The target is a minor tail protein, or possibly one domain of it, and the binder is a nanobody (VHH) of 112 residues.

Target sequence: MSELAASLERIVTALEAAGVSATTDARNLNPPCAWVTVADVTTPTLCGGYQVRAAVCLIAGDFGSGQSLGALGELLDKAAEVVTFDEPVKPMTVTPPGVGVALPALVITTTT

Starting nanobody sequence: EVQLVESGGGLVQAGGSLRLSCVASGIDISFLIMAWYRQPPGNERDWVATILGSRLFYADSVKGRFTVSRDNAKNTLYLQMNSLEPEDTATYYCWDLDFDIWGQGTLVTVSS

Folding the sequences together gives this model.
């Protein structure tokens, strides 16, 4: 497993331990869930390792239903127990490649 | 039938203040996830701030100067902008995640 893939899988494992269904594969999304992908890879540390910045997209489904606050708030609270929020949380619609429709989401950026 | 209408923009000198309003109709904003964005002339829309229940998130460039609030009785979202800088010059938009609805925007011009 590549170092990048291992970094994303550690985030998936942490999210699942907190009760958030998570995956790195957009074709396996089953909202409510987290989609974890690479946001950026930072410069090497003095020890030669890389820091991976990941995007954690919390997805609640039911676009346009008016129910996003409760569902996304619950996912956000659970994610906050196990990942660091390196940037302010941003709301957005996302269209994962395997889903094909725009879904309501909150995007977290975190460093492994 | 759902509409968001921004107002309160105008010309202001650097160091000044403005309060933007976003009046909603056709939806109750009390429990929606909403955000302010801005589009500087000739540039893309940039995220400014989010209200998510009782939680508020701000872009680093506006933190400490801008405050989001909501008046549920008036069905209105506000953006209080203090210590304005020329770099804050933009058309400001309010946006609702649940219905993916944008307002028409209100222009803020900050002069030296």
């Amino acid at each position: 497993m590549s170092e990048l893939a291992a970094s994303l899988e550690r985030i998936v494992t942490a999210l699942e331990a907190a009760g958030v269904s998570a995956t790195t594969d957009a074709r396996n999304l089953n909202p409510p869930c987290a989609w974890v992908t690479v946001a950026d890879v930072t410069t090497p540390t003095l020890c030669g390792g890389y820091q991976v910045r990941a995007a954690v997209c919390l997805i609640a489904g039911d676009f346009g239903s008016g129910q996003s606050l409760g569902a996304l708030g619950e996912l956000l609270d659970k994610a906050a127990e196990v990942v660091t929020f390196d940037e302010p949380v941003k709301p957005m619609t996302v269209t994962p490649p395997g889903v094909g429709v725009a879904l309501p989401a909150l995007v977290i950026t975190t460093t492994t | 039938e759902v509409q968001l209408v921004e107002s309160g923009g105008g010309l202001v000198q650097a160091g000044g203040s403005l309060r933007l309003s976003c009046v909603a109709s056709g939806i109750d904003i009390s429990f929606l996830i909403m955000a302010w964005y801005r589009q500087p002339p000739g540039n893309e829309r940039d995220w400014v701030a989010t209200i998510l229940g009782s939680r508020l998130f701000y872009a680093d460039s506006v933190k400490g100067r801008f405050t989001v609030s909501r008046d549920n009785a008036k069905n209105t979202l506000y953006l209080q902008m203090n210590s304005l800088e020329p770099e804050d010059t933009a058309t400001y938009y309010c946006w609702d995640l649940d219905f993916d609805i944008w307002g028409q925007g209100t222009l803020v011009t900050v002069s030296s």

The site spans a helix running through target residues S68, L69, L72, L76 and D77, the loop leading into it, and neighboring strands that carry P91, M92, T93, P104 and L106. At the start, the nanobody's CDR1 and CDR2 lie against the helix, while CDR3 reaches both the strands and the loop. Residues are numbered sequentially along each chain, with no antibody numbering scheme. All structures and outcomes here come from computational prediction, not measurement, and real binding may differ.

## Design 1: D98N

The D98N substitution in CDR3 is predicted to destabilize the complex severely relative to the starting design. Binder D98 rests against target G66 and S68, hydrogen bonding to S68 and to the backbone of Q67 and S68. With asparagine, the nanobody has no reliably modelled placement on the target. The two side chains are nearly the same size, so the likely difference is that a charged carboxylate is better at accepting hydrogen bonds where the loop enters the helix. D98 stays.

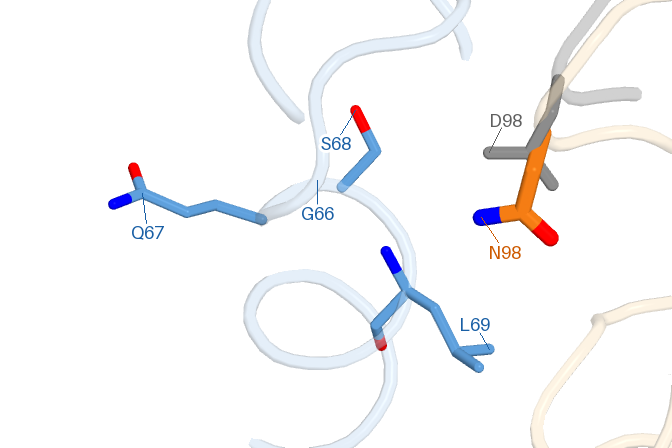
Binder substitution D98N beside target G66, Q67, S68 and L69, with the old side chain in gray, the new one in orange and the target residues in blue. Here and below, any dashes link polar atoms that lie close in one sampled model; a bond that most other predictions lack is treated as absent in the text.

## Design 2: D100E

The D100E variant, set against the starting design, is predicted to be an equivalent binder. Binder D100, in CDR3, only grazes target T93, whereas the longer glutamate packs against it and forms a hydrogen bond. Elsewhere, binder W95 loses contact with target M92, and binder D98 loses its bond to the backbone of target S68. The gains and losses may cancel, and the substitution is not kept.

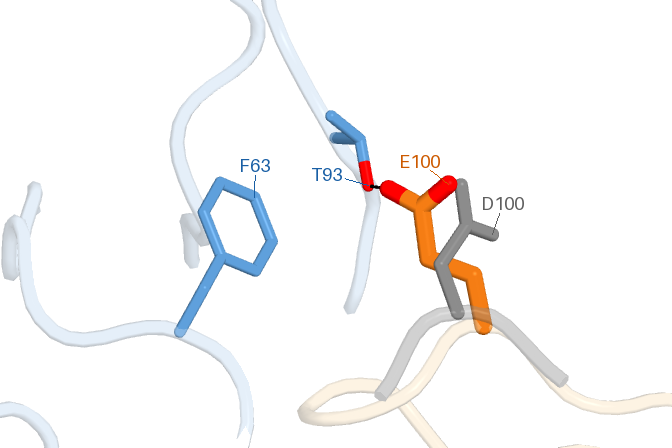
Binder substitution D100E near target F63 and T93.

## Design 3: F99D

Given F99D in CDR3, the nanobody is expected to bind the target better. Binder F99 lies against target S65, a small polar loop residue. Aspartate keeps that contact and adds a hydrogen bond, which plausibly suits a serine better than a large nonpolar ring does.

The rest of the interface also adjusts. Binder W47 and L97 gain contact with target P91, and binder W95 with target T93, while binder F57 leaves target P88 and binder D98 gives up a hydrogen bond to target S68. The benefit may therefore come partly from closer seating on the strand. This becomes the best design so far.

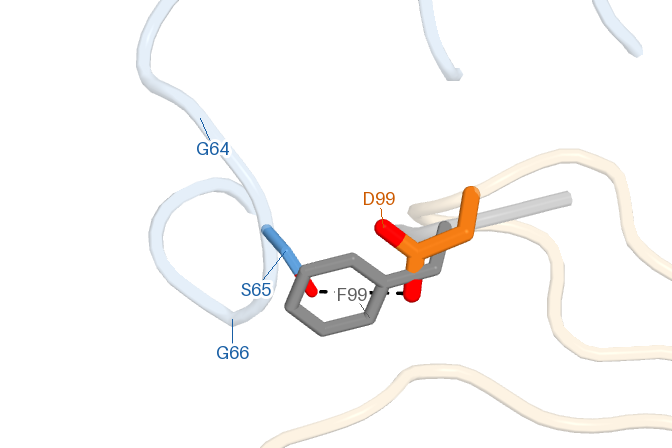
Binder substitution F99D beside target G64, S65 and G66.

## Design 4: L52M

Adding L52M in CDR2 is predicted to stabilize the complex. Binder L52 touches target L69 on the helix and L106 on a strand. Methionine keeps both and also reaches target L72, probably because its unbranched, flexible chain can extend farther among the leucines while staying nonpolar. Binder D60 gains contact with target P88, and binder T50 loses contact with target P91. The best design so far now carries F99D and L52M.

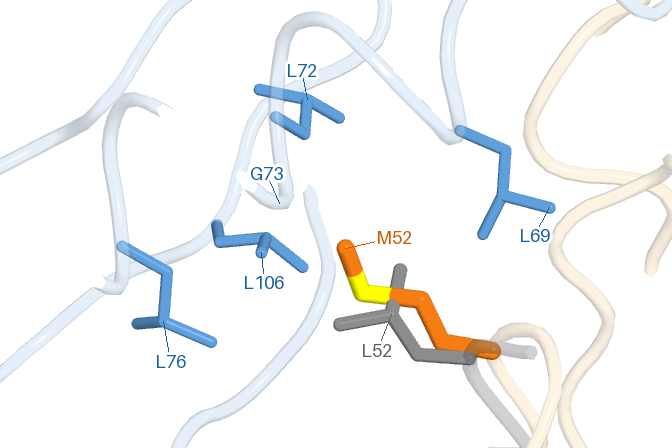
Binder substitution L52M among target L69, L72, G73, L76 and L106.

## Design 5: I33F

The I33F variant is a much weaker binder in the prediction than the best design so far. Binder I33, in CDR1, sits against the target helix at S68, L69 and L72. Phenylalanine lets go of S68 and extends across to target P91, P104, A105 and L106.

The ring touches more of the target, but its neighbors pay for it. Binder L97 loses target P104, R55 loses target L76, and D98 loses a hydrogen bond to the backbone of target G66, although binder F57 picks up target L76. A likely reading is that the ring crowds space that CDR3 already uses. I33 stays.

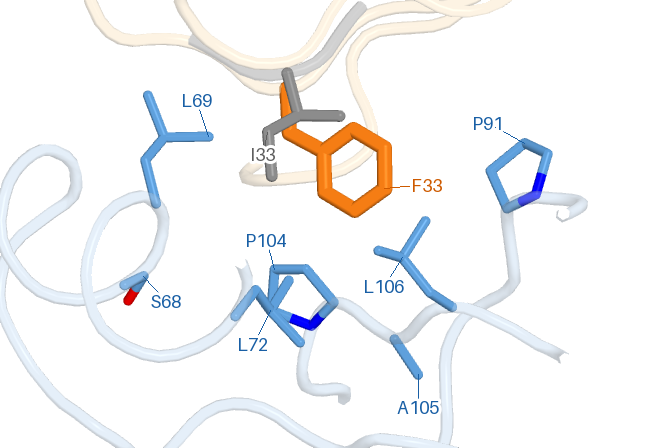
Binder substitution I33F with target S68, L69, L72, P91, P104, A105 and L106.

## Design 6: W95Y and D100L

With W95Y and D100L together in CDR3, the nanobody is expected to bind worse. Binder W95 covers target P91, M92 and T93, and tyrosine trades that packing for a hydrogen bond to T93. Leucine at binder position 100 keeps contact with target T93 and adds A102. Meanwhile, binder Y37 exchanges its hydrogen bond to the backbone of target P91 for simple packing, and binder L97 loses target M92.

Losing the broad tryptophan surface is a plausible cause, but the two substitutions cannot be separated here. Neither is kept.

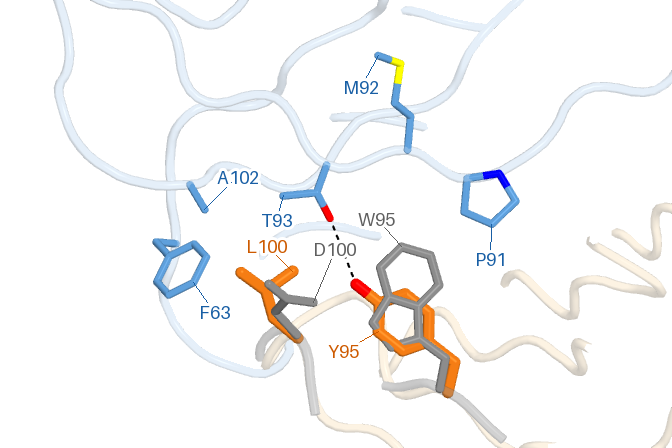
Binder substitutions W95Y and D100L near target F63, P91, M92, T93 and A102.

## Design 7: I33T and Y58G

Combining I33T in CDR1 with Y58G in CDR2 is predicted to destabilize the complex greatly. No dependable binding arrangement emerges, so there are no new contacts to interpret. Threonine puts a smaller, polar side chain where binder I33 meets target S68, L69 and L72. Binder Y58 only brushes target P88, but replacing it with glycine could loosen the nanobody's own structure. Either or both may be responsible, and both are dropped.

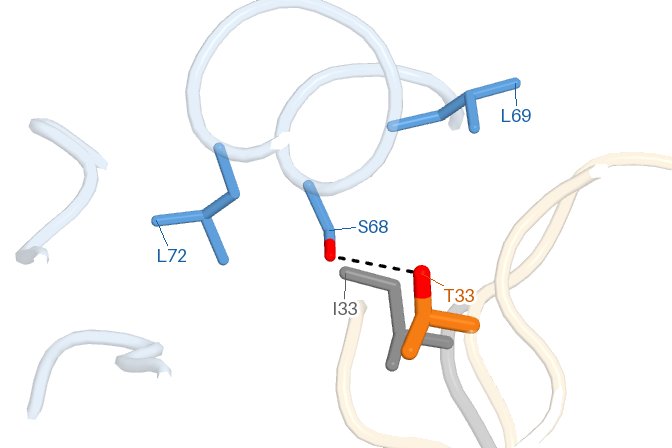
Binder substitution I33T beside target S68, L69 and L72.

## Design 8: D100N

The D100N variant is computed to bind about as well as the best design so far. In that design, binder D100 packs against target T93, while asparagine makes only glancing contact with target T93 and A102. Neither the negative charge nor the closer contact seems important at this position. The substitution is not adopted here.

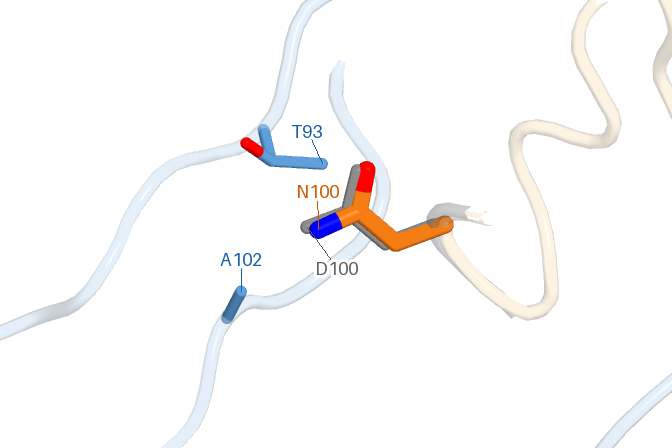
Binder substitution D100N near target T93 and A102.

## Design 9: L97F and D100N

If the nanobody receives L97F and D100N in CDR3, it is predicted to bind better. Binder L97 touches target P91, M92 and P104. Phenylalanine gives up M92 but adds target A105 and L72, so it spans from the strands to the helix. Binder N100 now lies against target F63 instead of T93.

Binder D98 forms a backbone-to-backbone hydrogen bond with target G64 and recovers its bond to S68, while losing the one to the G66 backbone. Binder T50 returns to target P91, R55 leaves target L76, and D99 loses its hydrogen bond to target S65.

Because D100N alone makes no predicted difference in design 8, the phenylalanine probably supplies the gain, though the two could cooperate. Both join F99D and L52M in the best design so far.

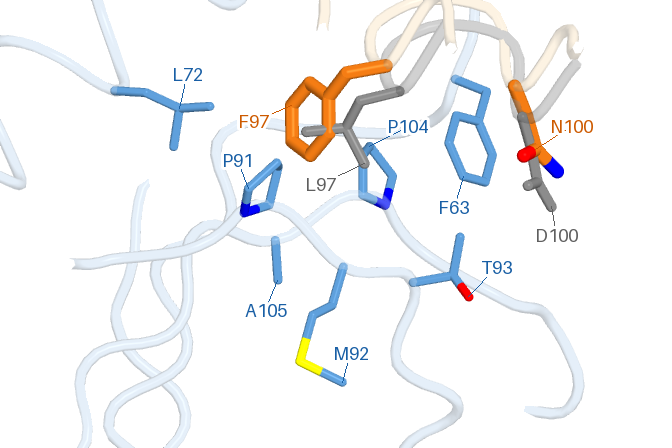
Binder substitutions L97F and D100N with target F63, L72, P91, M92, T93, P104 and A105.

## Design 10: F97Y

The predicted outcome of F97Y is a far less stable complex. Tyrosine keeps the contacts of binder F97 with target L72, P91, P104 and A105, and even adds a hydrogen bond to the A105 backbone. The contacts alone do not explain the loss. One possibility is that burying a hydroxyl in this snug, nonpolar space costs more than the bond repays. F97 stays.

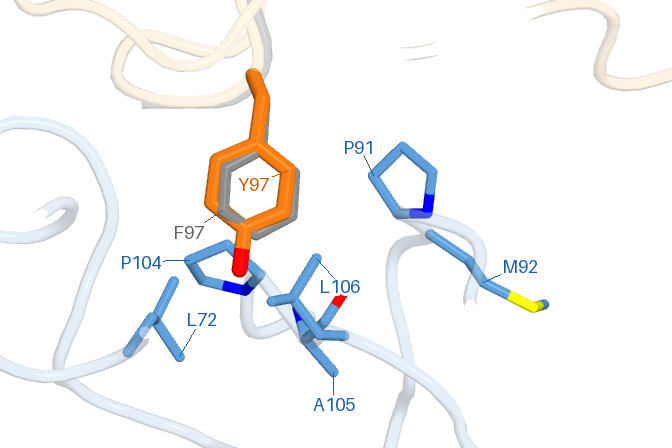
Binder substitution F97Y among target L72, P91, M92, P104, A105 and L106.

## Design 11: F97I

Compared with the best design so far, the F97I variant is modelled as a weaker binder. Isoleucine holds target P91 and P104 but falls short of L72 and A105. Binder D98 loses its bonds to target G64 and S68, and binder N100 leaves target F63. Binder W47 gains target V89, R55 regains target L76, and D98 bonds to the target G66 backbone again, apparently without making up the difference. The shorter, branched side chain seems unable to bridge strands and helix, and it is not kept.

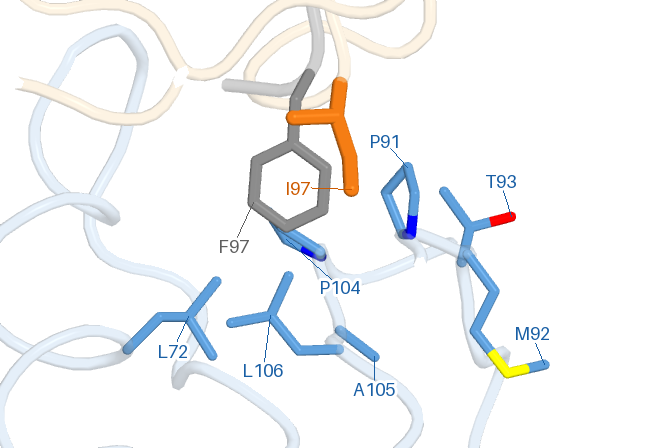
Binder substitution F97I with target L72, P91, M92, T93, P104, A105 and L106.

## Design 12: M52L and F97M

Given both M52L and F97M, the nanobody is expected to bind far worse. Leucine at binder position 52 keeps target L69 and L106, and methionine at 97 touches target P91, P104, A105 and L106, but both lose target L72. Binder I33 picks up L72, while binder W47 gains target V89 and D60 loses target P88. Withdrawing two side chains from the same target leucine may explain the drop, although this design cannot apportion it. Neither substitution is kept.

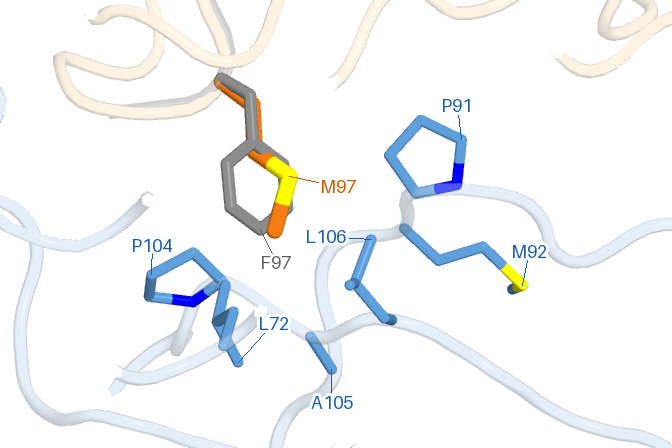
Binder substitution F97M among target L72, P91, M92, P104, A105 and L106.

## Design 13: F31Y

F31Y in CDR1 leaves the predicted stability of the complex essentially unchanged. Binder F31 by now only skims target L69, and tyrosine does the same. The position appears to lie at the rim of the interface, where a hydroxyl can probably remain in water. F31 is retained.

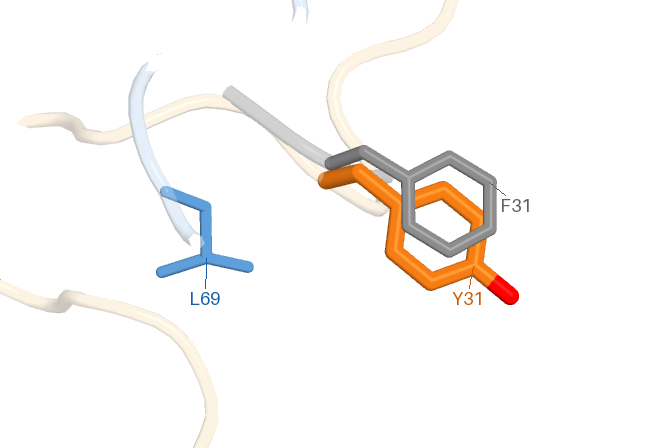
Binder substitution F31Y beside target L69.

## Design 14: R55F

The R55F variant is predicted to be a much weaker binder than the best design so far. Binder R55, in CDR2, lies against target G73 and forms a salt bridge with target D77. Phenylalanine makes no lasting contact with the target. This end of the helix seems to need a long, positively charged partner, which an uncharged ring cannot supply. R55 stays.

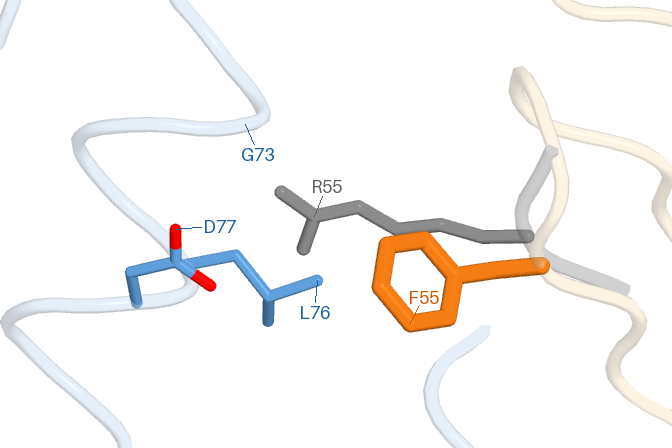
Binder substitution R55F near target G73, L76 and D77.

## Design 15: F97M

With F97M alone, the nanobody is expected to bind worse. As in design 12, methionine retains target P91, P104 and A105 and gains L106, but loses L72, which binder I33 then touches. A flexible chain apparently fills this space less well than a flat ring. The predicted loss is milder than when M52L accompanies it, which supports a separate contribution from binder M52. The substitution is not kept.

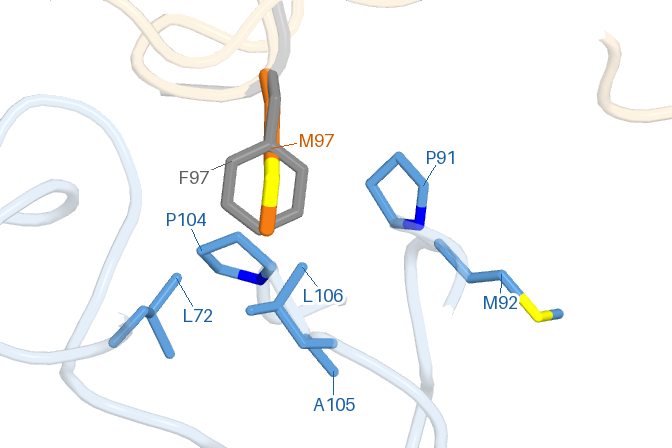
Binder substitution F97M with target L72, P91, M92, P104, A105 and L106.

## Design 16: M52Y

M52Y is predicted to destabilize the complex sharply. Tyrosine keeps target L69 and L106, adds G73, and hydrogen bonds to the backbone of L69 and G73. However, it loses the contact that binder M52 makes with target L72, and binder I33 comes away from target S68. The rigid, polar-tipped ring probably fits among the leucines less well than methionine does. M52 stays.

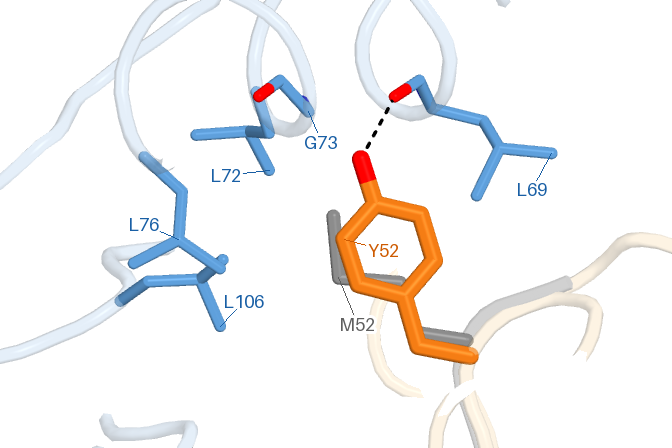
Binder substitution M52Y among target L69, L72, G73, L76 and L106.

## Design 17: F97V

Set against the best design so far, the F97V variant is a weaker binder in the model. Valine reaches target P91 and P104 but not L72 or A105. The surrounding shifts match those seen with isoleucine, including the loss of binder D98's bonds to target G64 and S68 and of binder N100's contact with target F63. This again suggests that a short side chain underfills the space. F97 stays.

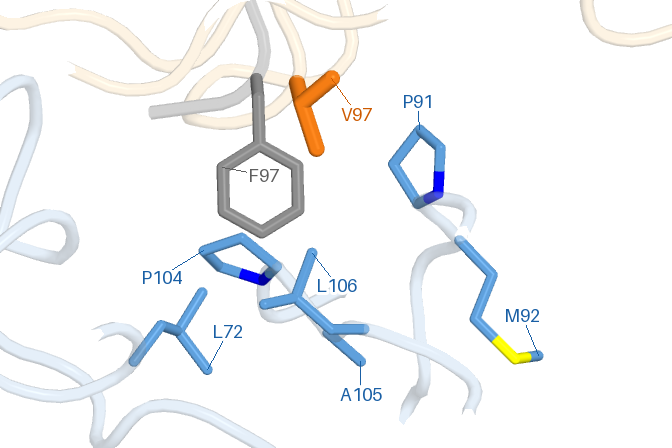
Binder substitution F97V with target L72, P91, M92, P104, A105 and L106.

## The best design

Design 9 is the best overall, carrying L52M, L97F, F99D and D100N. Its interface is modelled with confidence, and it is predicted to bind far better than the starting nanobody.

Final nanobody sequence: EVQLVESGGGLVQAGGSLRLSCVASGIDISFLIMAWYRQPPGNERDWVATIMGSRLFYADSVKGRFTVSRDNAKNTLYLQMNSLEPEDTATYYCWDFDDNIWGQGTLVTVSS

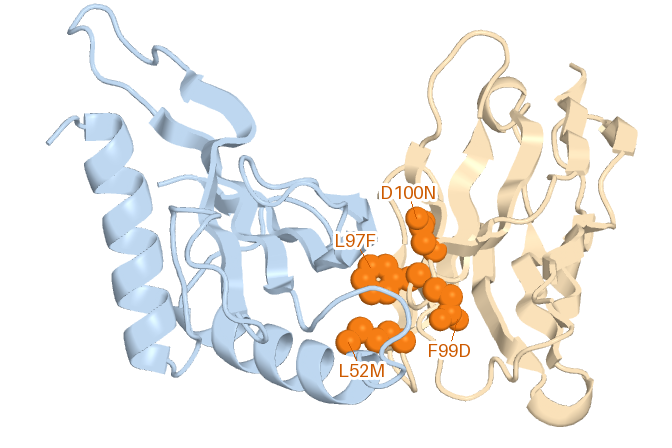
The whole final complex, with the target in pale blue, the binder in pale orange and the side chains that differ from the start as orange spheres.

## What this target wants from a binder

The predictions favor well-fitted nonpolar side chains between the target's helix and strands. Phenylalanine at binder position 97 spans target L72, P91, P104 and A105, and methionine at 52 meets target L69, L72 and L106. Every alternative tried at these positions either misses L72 or, in the case of tyrosine at 97, brings a hydroxyl into the space. Isoleucine is favored over phenylalanine at binder position 33, against the helix. Binder W95, W47 and Y37 hold the strand around target P91, though none is tested alone.

Around this core, the predictions favor two charged anchors: binder D98 where the target loop enters the helix near S68, and binder R55 opposite target D77. Aspartate is preferred to phenylalanine at binder position 99, although its hydrogen bond to target S65 does not persist. Binder positions 31 and 100 tolerate the conservative substitutions tried.

The predictions argue against removing either anchor's charge, placing an aliphatic side chain at 97, crowding position 33 with a ring, or putting tyrosine at 52 or 97. On this target, extra contacts and hydrogen bonds do not by themselves improve predicted binding, and the fit of the nonpolar core appears to matter more.